Researcher: The target is a peptidyl-prolyl cis-trans isomerase: MAMTTTASGLQYEDTTPGNGEEAKAGQNVSVHYTGWLYNDGVQGAKFDSSRDRNSPFDFSLGAGMVIKGWDEGVQGMKIGGHRTLVIPANLGYGARGAGGVIPPNATLKFDVELIKIGR

The starting nanobody, numbered sequentially along its chain, is: QVQLQESGGGLVQPGGSLRLSCAASGSTLSEHFAGWYRQVPGKERELVATIMINGDTIFADSARGRFTISRGNAKNTVYLQMNNLKPEDTAVYYCWSIRTMVLGDETWGQGTQVTVSS

The predicted pose of the binder on its target:
Amino acid sequence: MAMTTTASGLQYEDTTPGNGEEAKAGQNVSVHYTGWLYNDGVQGAKFDSSRDRNSPFDFSLGAGMVIKGWDEGVQGMKIGGHRTLVIPANLGYGARGAGGVIPPNATLKFDVELIKIGR
Amino acid sequence: QVQLQESGGGLVQPGGSLRLSCAASGSTLSEHFAGWYRQVPGKERELVATIMINGDTIFADSARGRFTISRGNAKNTVYLQMNNLKPEDTAVYYCWSIRTMVLGDETWGQGTQVTVSS
């Protein structure tokens, strides 16, 4: 299946469709995720995962708490769904990167599972 | 909201050692990526060292072999042990943290001056 590319340059693909409530901007959401560097179409090193902490990550969707690719890319997921995001650097950590963990100008790949939509 | 406070900076002779401390309030650092950047006036901040949530460490080339980074027992402290200091290590050192590598905003301390001079 081909990934969808949005006008911003974000790419995504639902690898498991959800069948519950749809996540929308303004809602609190709970997800599990794993992130990797993504070099020239090849998945690289894992840099973070909520699953390694056995703790879902909660955030306010569309509120600027997360990188731009997440605020766009998690919208429209349904509970129980799994989505792959490929996030160009300008929707991620840009030219500065983050702590040497994310190099400058890095493309990021995430797998995201939407677990819960909160009040 | 995490707030970060650095300490341990000062004046030291070349070849000397300093230990910088970064203390968090309002949260713990044990489940954060955390580290140190430094800034020389007129230049951009540059990475010195990062400790990952899993305990793995990343060092800038200039720090590798001379500096170590560790977490304190209280889960709210990160240390930078700097050995064999050189004049080019003179800078303001900033503690840095981010809870997850999906957040858009990093947290920075106010900085502590390190001066390496004869």

Modeller: All structures and effects on binding here are computed, not measured, and reflect how a structure prediction model judges the interface.

Researcher: What do T50G and E106D do? The binder's T50, in CDR2, hydrogen-bonds to the backbone of target G99, and E106, in CDR3, forms a salt bridge with target R96.

Modeller: The variant ranks lower, so the starting design remains the running best. Aspartate keeps the salt bridge, but glycine has no hydroxyl to offer target G99. That lost hydrogen bond is the likelier cause.

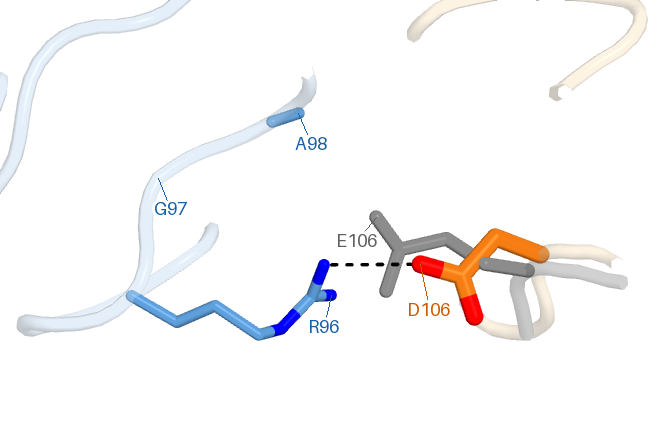
E106D beside target R96, with the old side chain gray, the new one orange and target residues blue. Here and below, any dashes link polar atoms that lie close in one sampled model; only those that persist from model to model count as bonds in the text.

Researcher: What about I58V and T100P? I58, in CDR2, rests on target V101, and T100, in CDR3, on target F57.

Modeller: Predicted binding is stronger, and this becomes the running best. The pose shifts: V58 meets target G100, P100 meets target D48, and the binder's F33 and M52 reach target F47. Proline may stiffen CDR3 in a favorable shape, though neither mutation is tested alone.

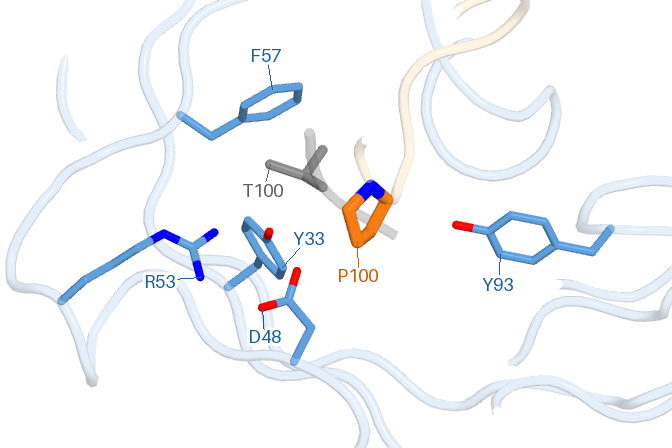
T100P near target D48 and F57.

Researcher: And I53W, P100V and L103I? I53, in CDR2, touches target R53, and P100 touches target D48. L103, in CDR3, now lies against target M65, V66 and I67, with a backbone hydrogen bond to M65.

Modeller: This comes out behind in the prediction. W53 adds target D52, but the pose shifts again, with V100 and I103 on target F57 and the M65 bond gone from position 103. The arrangement resembles the start, perhaps because the proline is missing.

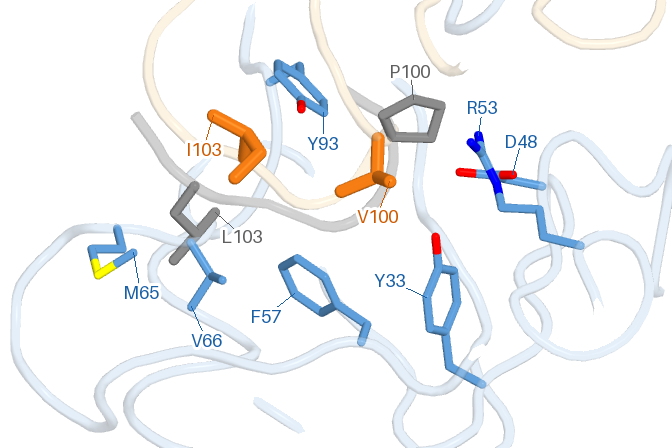
L103I and P100V near target F57 and M65, with the old binder laid onto the new pose.

Researcher: What happens with E31D and V58F? E31, in CDR1, grazes target R53 and S55, while V58 sits on target G100.

Modeller: It is far less likely to bind, by the model. D31 still brushes target R53, and F58 stays on target G100. The ring may be too bulky there, but the contacts don't explain so large a drop.

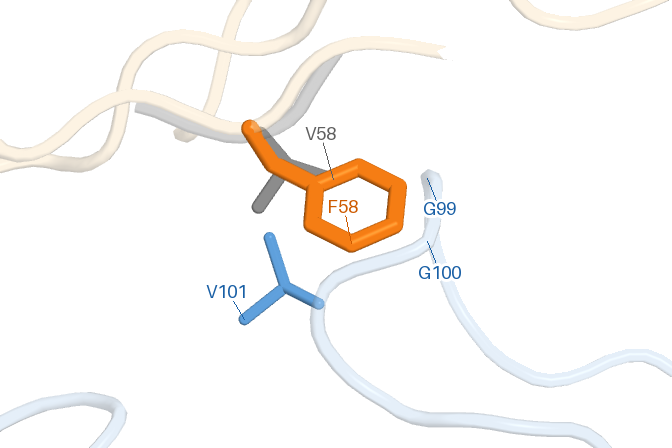
V58F beside target G99, G100 and V101.

Researcher: How about F33W and L103V? F33, in CDR1, contacts target F47 and V101, and L103 covers target M65 through I67.

Modeller: The pair ranks higher and becomes the running best. W33 adds target A98 and I102, while V103 gives up target I67 but keeps the backbone bond to M65. The larger indole plausibly covers more nonpolar surface, although either mutation could contribute.

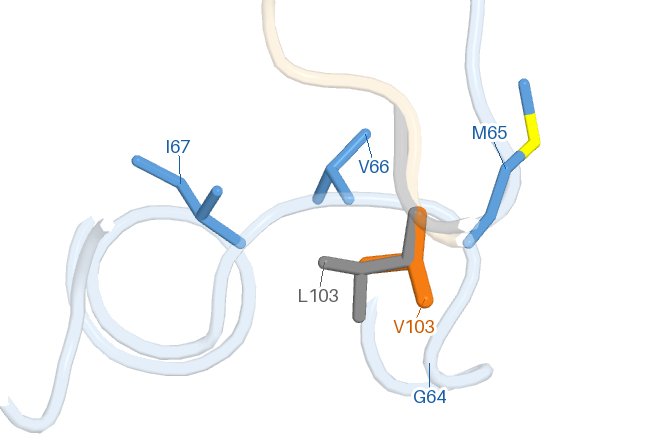
L103V beside target M65, V66 and I67.

Researcher: Then W33L and M101L? W33 spans target F47, A98, V101 and I102. The binder's M101, in CDR3, occupies a pocket of target F47, W70, Y93 and F110, its backbone bonding to target I67 and Y93.

Modeller: Predicted binding is much weaker. L101 stays in the pocket with both bonds, but L33 reaches only target V101. Losing the broad aromatic face probably does the damage.

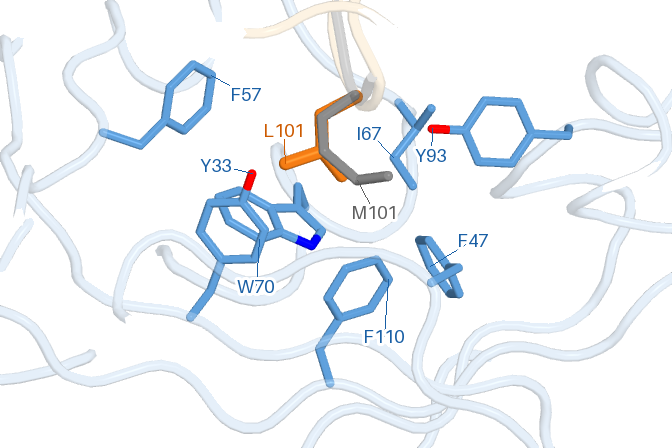
M101L among target Y33, W70, Y93 and F110.

Researcher: What of T50I and E106D? T50 bonds to target G99 and touches target V101, while E106 now only skims target R96.

Modeller: That falls far behind in the prediction. D106 is just as peripheral. I50 touches both target residues but cannot hydrogen-bond, and the binder's L47 and V58 lose their hold on that loop. The hydroxyl seems to matter, though E106D accompanies both substitutions of T50.

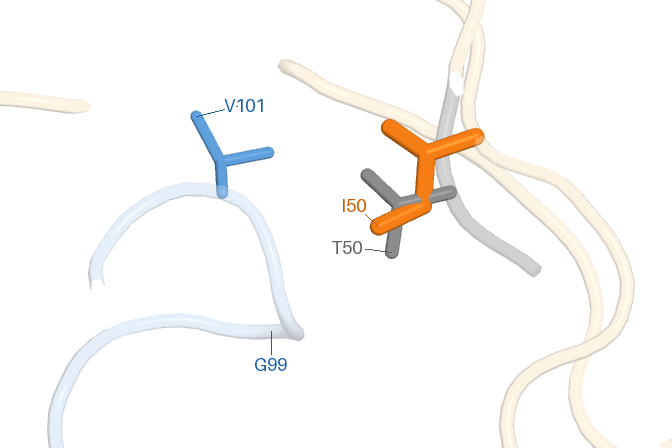
T50I beside target G99 and V101.

Researcher: And M101I with E106Q? M101 fills the aromatic pocket, and E106 is on the fringe near target R96.

Modeller: It ranks about level, so the running best stands. I101 keeps its backbone bonds and nestles against target Y33, V66, W70 and F110. Q106 makes no lasting contact, which suggests the charge is dispensable in this pose.

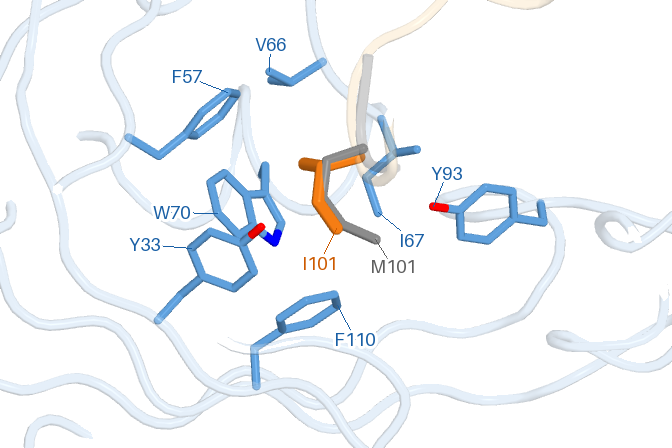
M101I among target Y33, V66, W70 and F110.

Researcher: What do E31N and P100A do? E31 hardly reaches target R53, and P100 leans on target D48.

Modeller: By the model, this variant is less likely to bind. N31 gains a hydrogen bond to target R53, but A100 only brushes its neighbors. Alanine may supply too little bulk or rigidity.

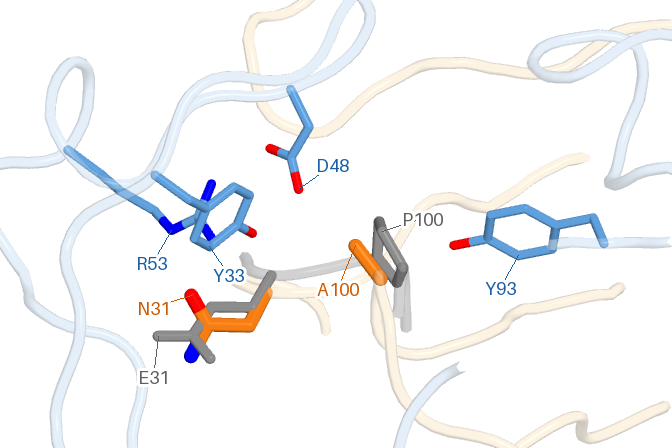
P100A and E31N near target D48 and R53.

Researcher: How about I53L and E106S? I53 lies against target R53, and E106 grazes target R96.

Modeller: They rank lower. L53 makes only glancing contact with target D48 and R53, and S106 has no steady partner. Since E106Q seems tolerated, isoleucine's fit against the arginine is the likelier loss.

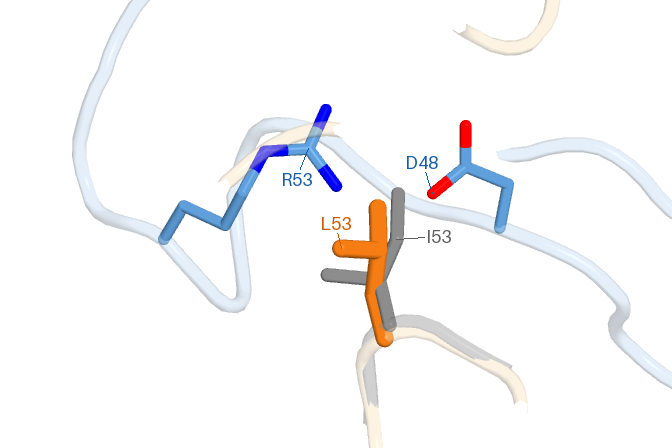
I53L beside target D48 and R53.

Researcher: What about W33Y, T50N and V103E? W33 and T50 hold the target's loop around V101, and V103 rests on target M65 and V66.

Modeller: Predicted binding is far weaker, and the model cannot place the binder reliably, so there are no contacts to interpret. A charge facing the nonpolar target M65 and V66 could be costly, but any of these mutations may be responsible.

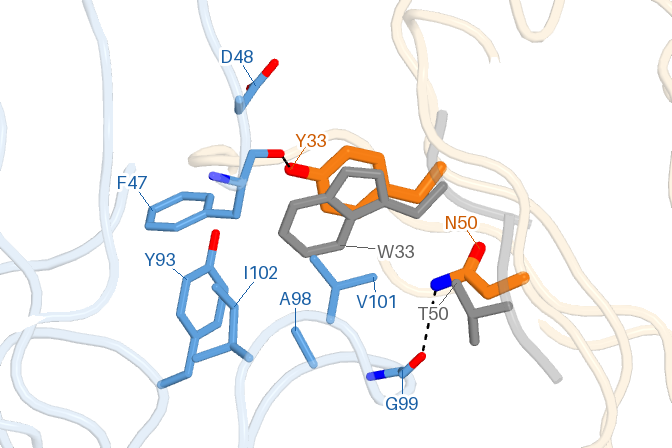
W33Y and T50N near target F47, G99 and V101.

Researcher: And W33I with M101V? W33 bridges target F47 and the loop around target V101, while M101 sits in the pocket.

Modeller: The variant ranks much lower. I33 retains only target V101, as leucine does. The binder's V101 keeps its backbone bonds and touches target V66, W70 and F110. Losing tryptophan is again a suspect, though valine may also underfill the pocket.

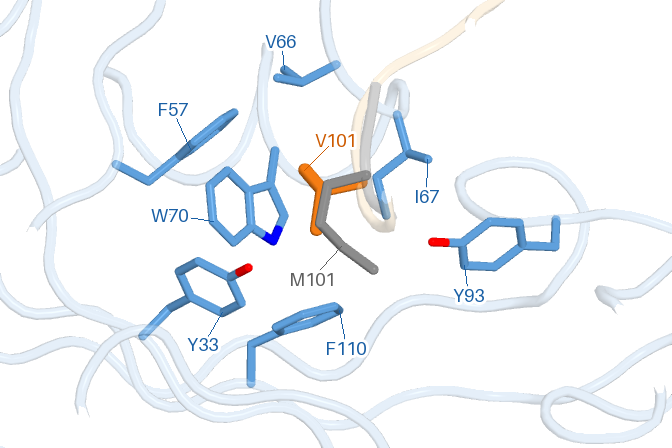
M101V among target V66, W70 and F110.

Researcher: What happens with T50V and M101P? T50 bonds to target G99, and M101's backbone bonds to target I67 and Y93.

Modeller: It comes out well behind in the prediction. Valine mimics threonine's shape but cannot bond to target G99. P101 keeps the target I67 bond, yet loses the bond to Y93 and contact with F110. Both losses plausibly hurt.

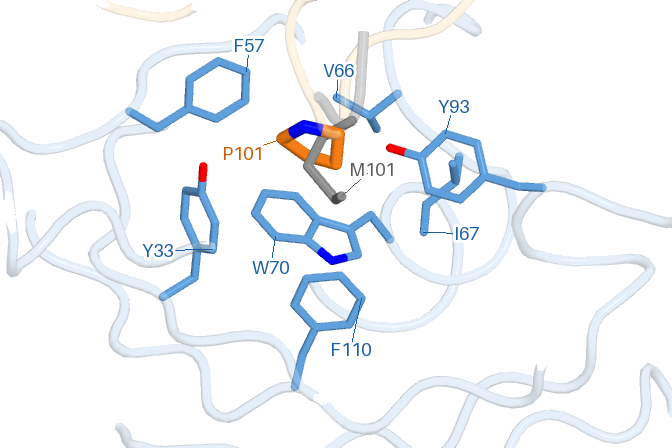
M101P among target Y33, F57, I67 and W70.

Researcher: How about R99Y, V103L and E106M, all in CDR3? R99 grazes target F57, V103 touches target M65 and V66, and E106 skims target R96.

Modeller: Binding is much less likely, by the model. Y99 settles on target F57 as the binder's V102 loses it, so they may compete. L103 keeps its backbone bond and touches target V66 and I67, while M106 brushes target A98 and G99.

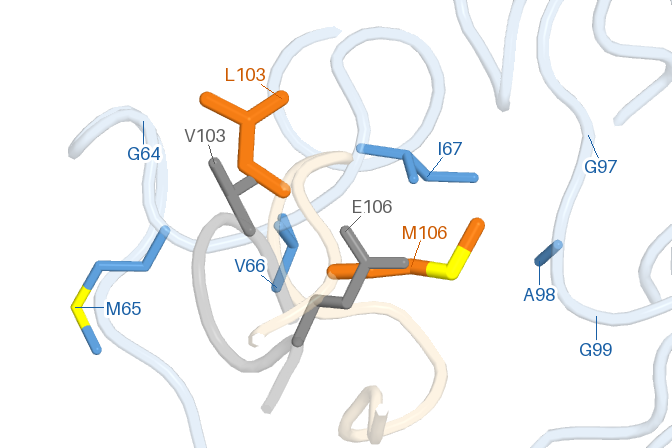
V103L and E106M near target M65, V66, A98 and G99.

Researcher: And V58G with R99Y? V58 rests on target G100, and R99 only just reaches target F57.

Modeller: This ranks far lower. G58 loses contact, the binder's L47 leaves target G99, and Y99 again lies on target F57. Glycine probably leaves the target's loop unsupported, but tyrosine appears in both this drop and the previous one.

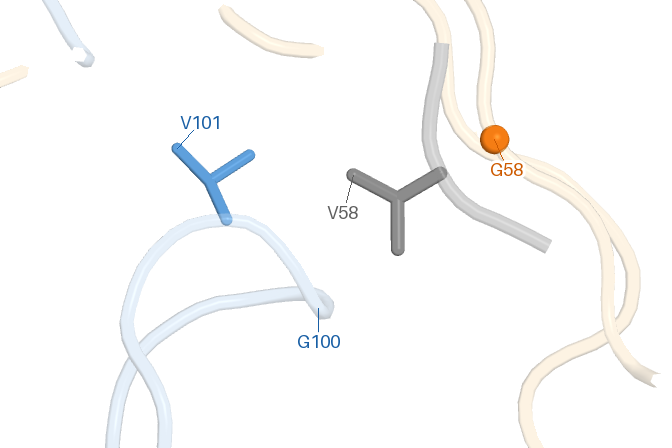
V58G beside target G100 and V101.

Researcher: What of A34V, M101L and D105S? M101 is in the pocket, while A34, in CDR1, and D105, in CDR3, have no steady target contact.

Modeller: The variant comes out ahead in the prediction and becomes the running best. L101 fits against target Y33, I67, W70 and F110, keeping both backbone bonds. V34 and S105 stay off the target but could help indirectly. Leucine appears to suit the pocket, which further implicates W33L in the earlier drop.

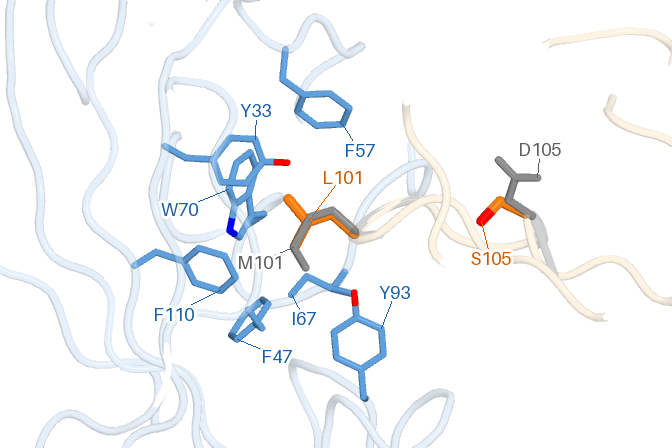
M101L and D105S, with target Y33, I67, W70 and F110.

Researcher: What do I98L and P100L do? I98, in CDR3, grazes target Y93, and P100 contacts target D48.

Modeller: Predicted binding is about unchanged, and the running best stays. L98 remains marginal, while L100 touches target F47, D48 and Y93. That extra packing may offset the loss of proline's rigidity.

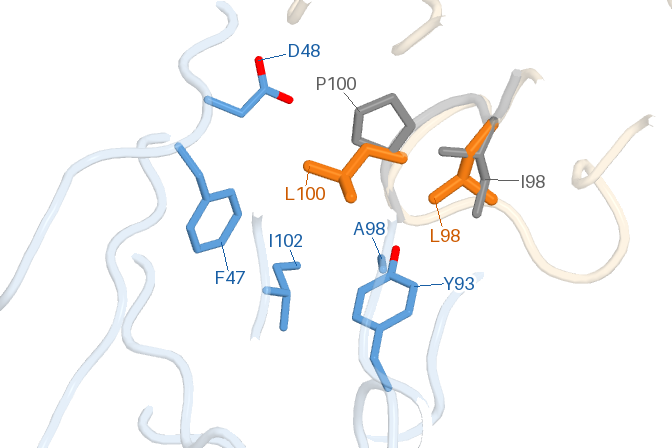
P100L and I98L near target F47, D48 and Y93.

Researcher: And P100N with L101I? P100 sits on target D48, and L101 against target Y33, I67, W70 and F110.

Modeller: It ranks lower, even though N100 hydrogen-bonds to target D48 and Y93. I101 keeps its backbone bonds but no longer packs against target I67. The new polar bonds may not repay the cost of shedding water, or isoleucine may fit less well.

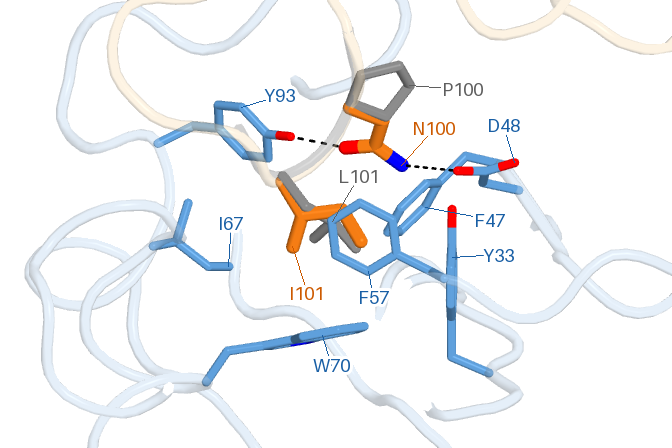
L101I and P100N near target D48, I67, W70 and Y93.

Researcher: Which design is best overall?

Modeller: The one carrying F33W, A34V, I58V, T100P, M101L, L103V and D105S. It ranks far above the start, with a confidently predicted interface: QVQLQESGGGLVQPGGSLRLSCAASGSTLSEHWVGWYRQVPGKERELVATIMINGDTVFADSARGRFTISRGNAKNTVYLQMNNLKPEDTAVYYCWSIRPLVVGSETWGQGTQVTVSS

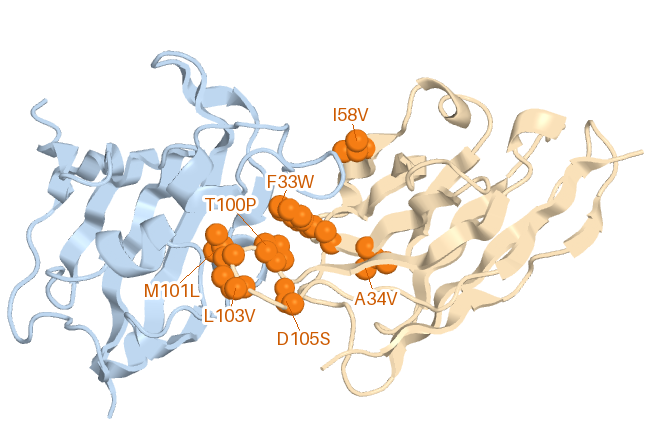
The whole final complex, with the target pale blue, the binder pale orange and side chains that differ from the start as orange spheres.

Researcher: What does this target want from a binder?

Modeller: The predictions favor a nonpolar side chain at binder position 101, such as leucine, in the pocket of target Y33, W70 and F110, with backbone bonds to target I67 and Y93. Around it, they favor proline or perhaps leucine at 100, V102 on target F57, and valine at 103 bonding through its backbone to target M65.

The target's loop from A98 to I102 forms the other main patch. There the predictions favor a broad tryptophan at binder position 33, threonine's hydroxyl at 50 and a modest valine at 58, supported by the binder's L47, M52 and W96. At the edge, isoleucine at 53 suits target R53.

They disfavor variants with aliphatic residues at 33, replacements for T50, glycine or phenylalanine at 58, tyrosine at 99, proline at 101 or glutamate at 103. Because the mutations come in combinations, each of these preferences is an inference.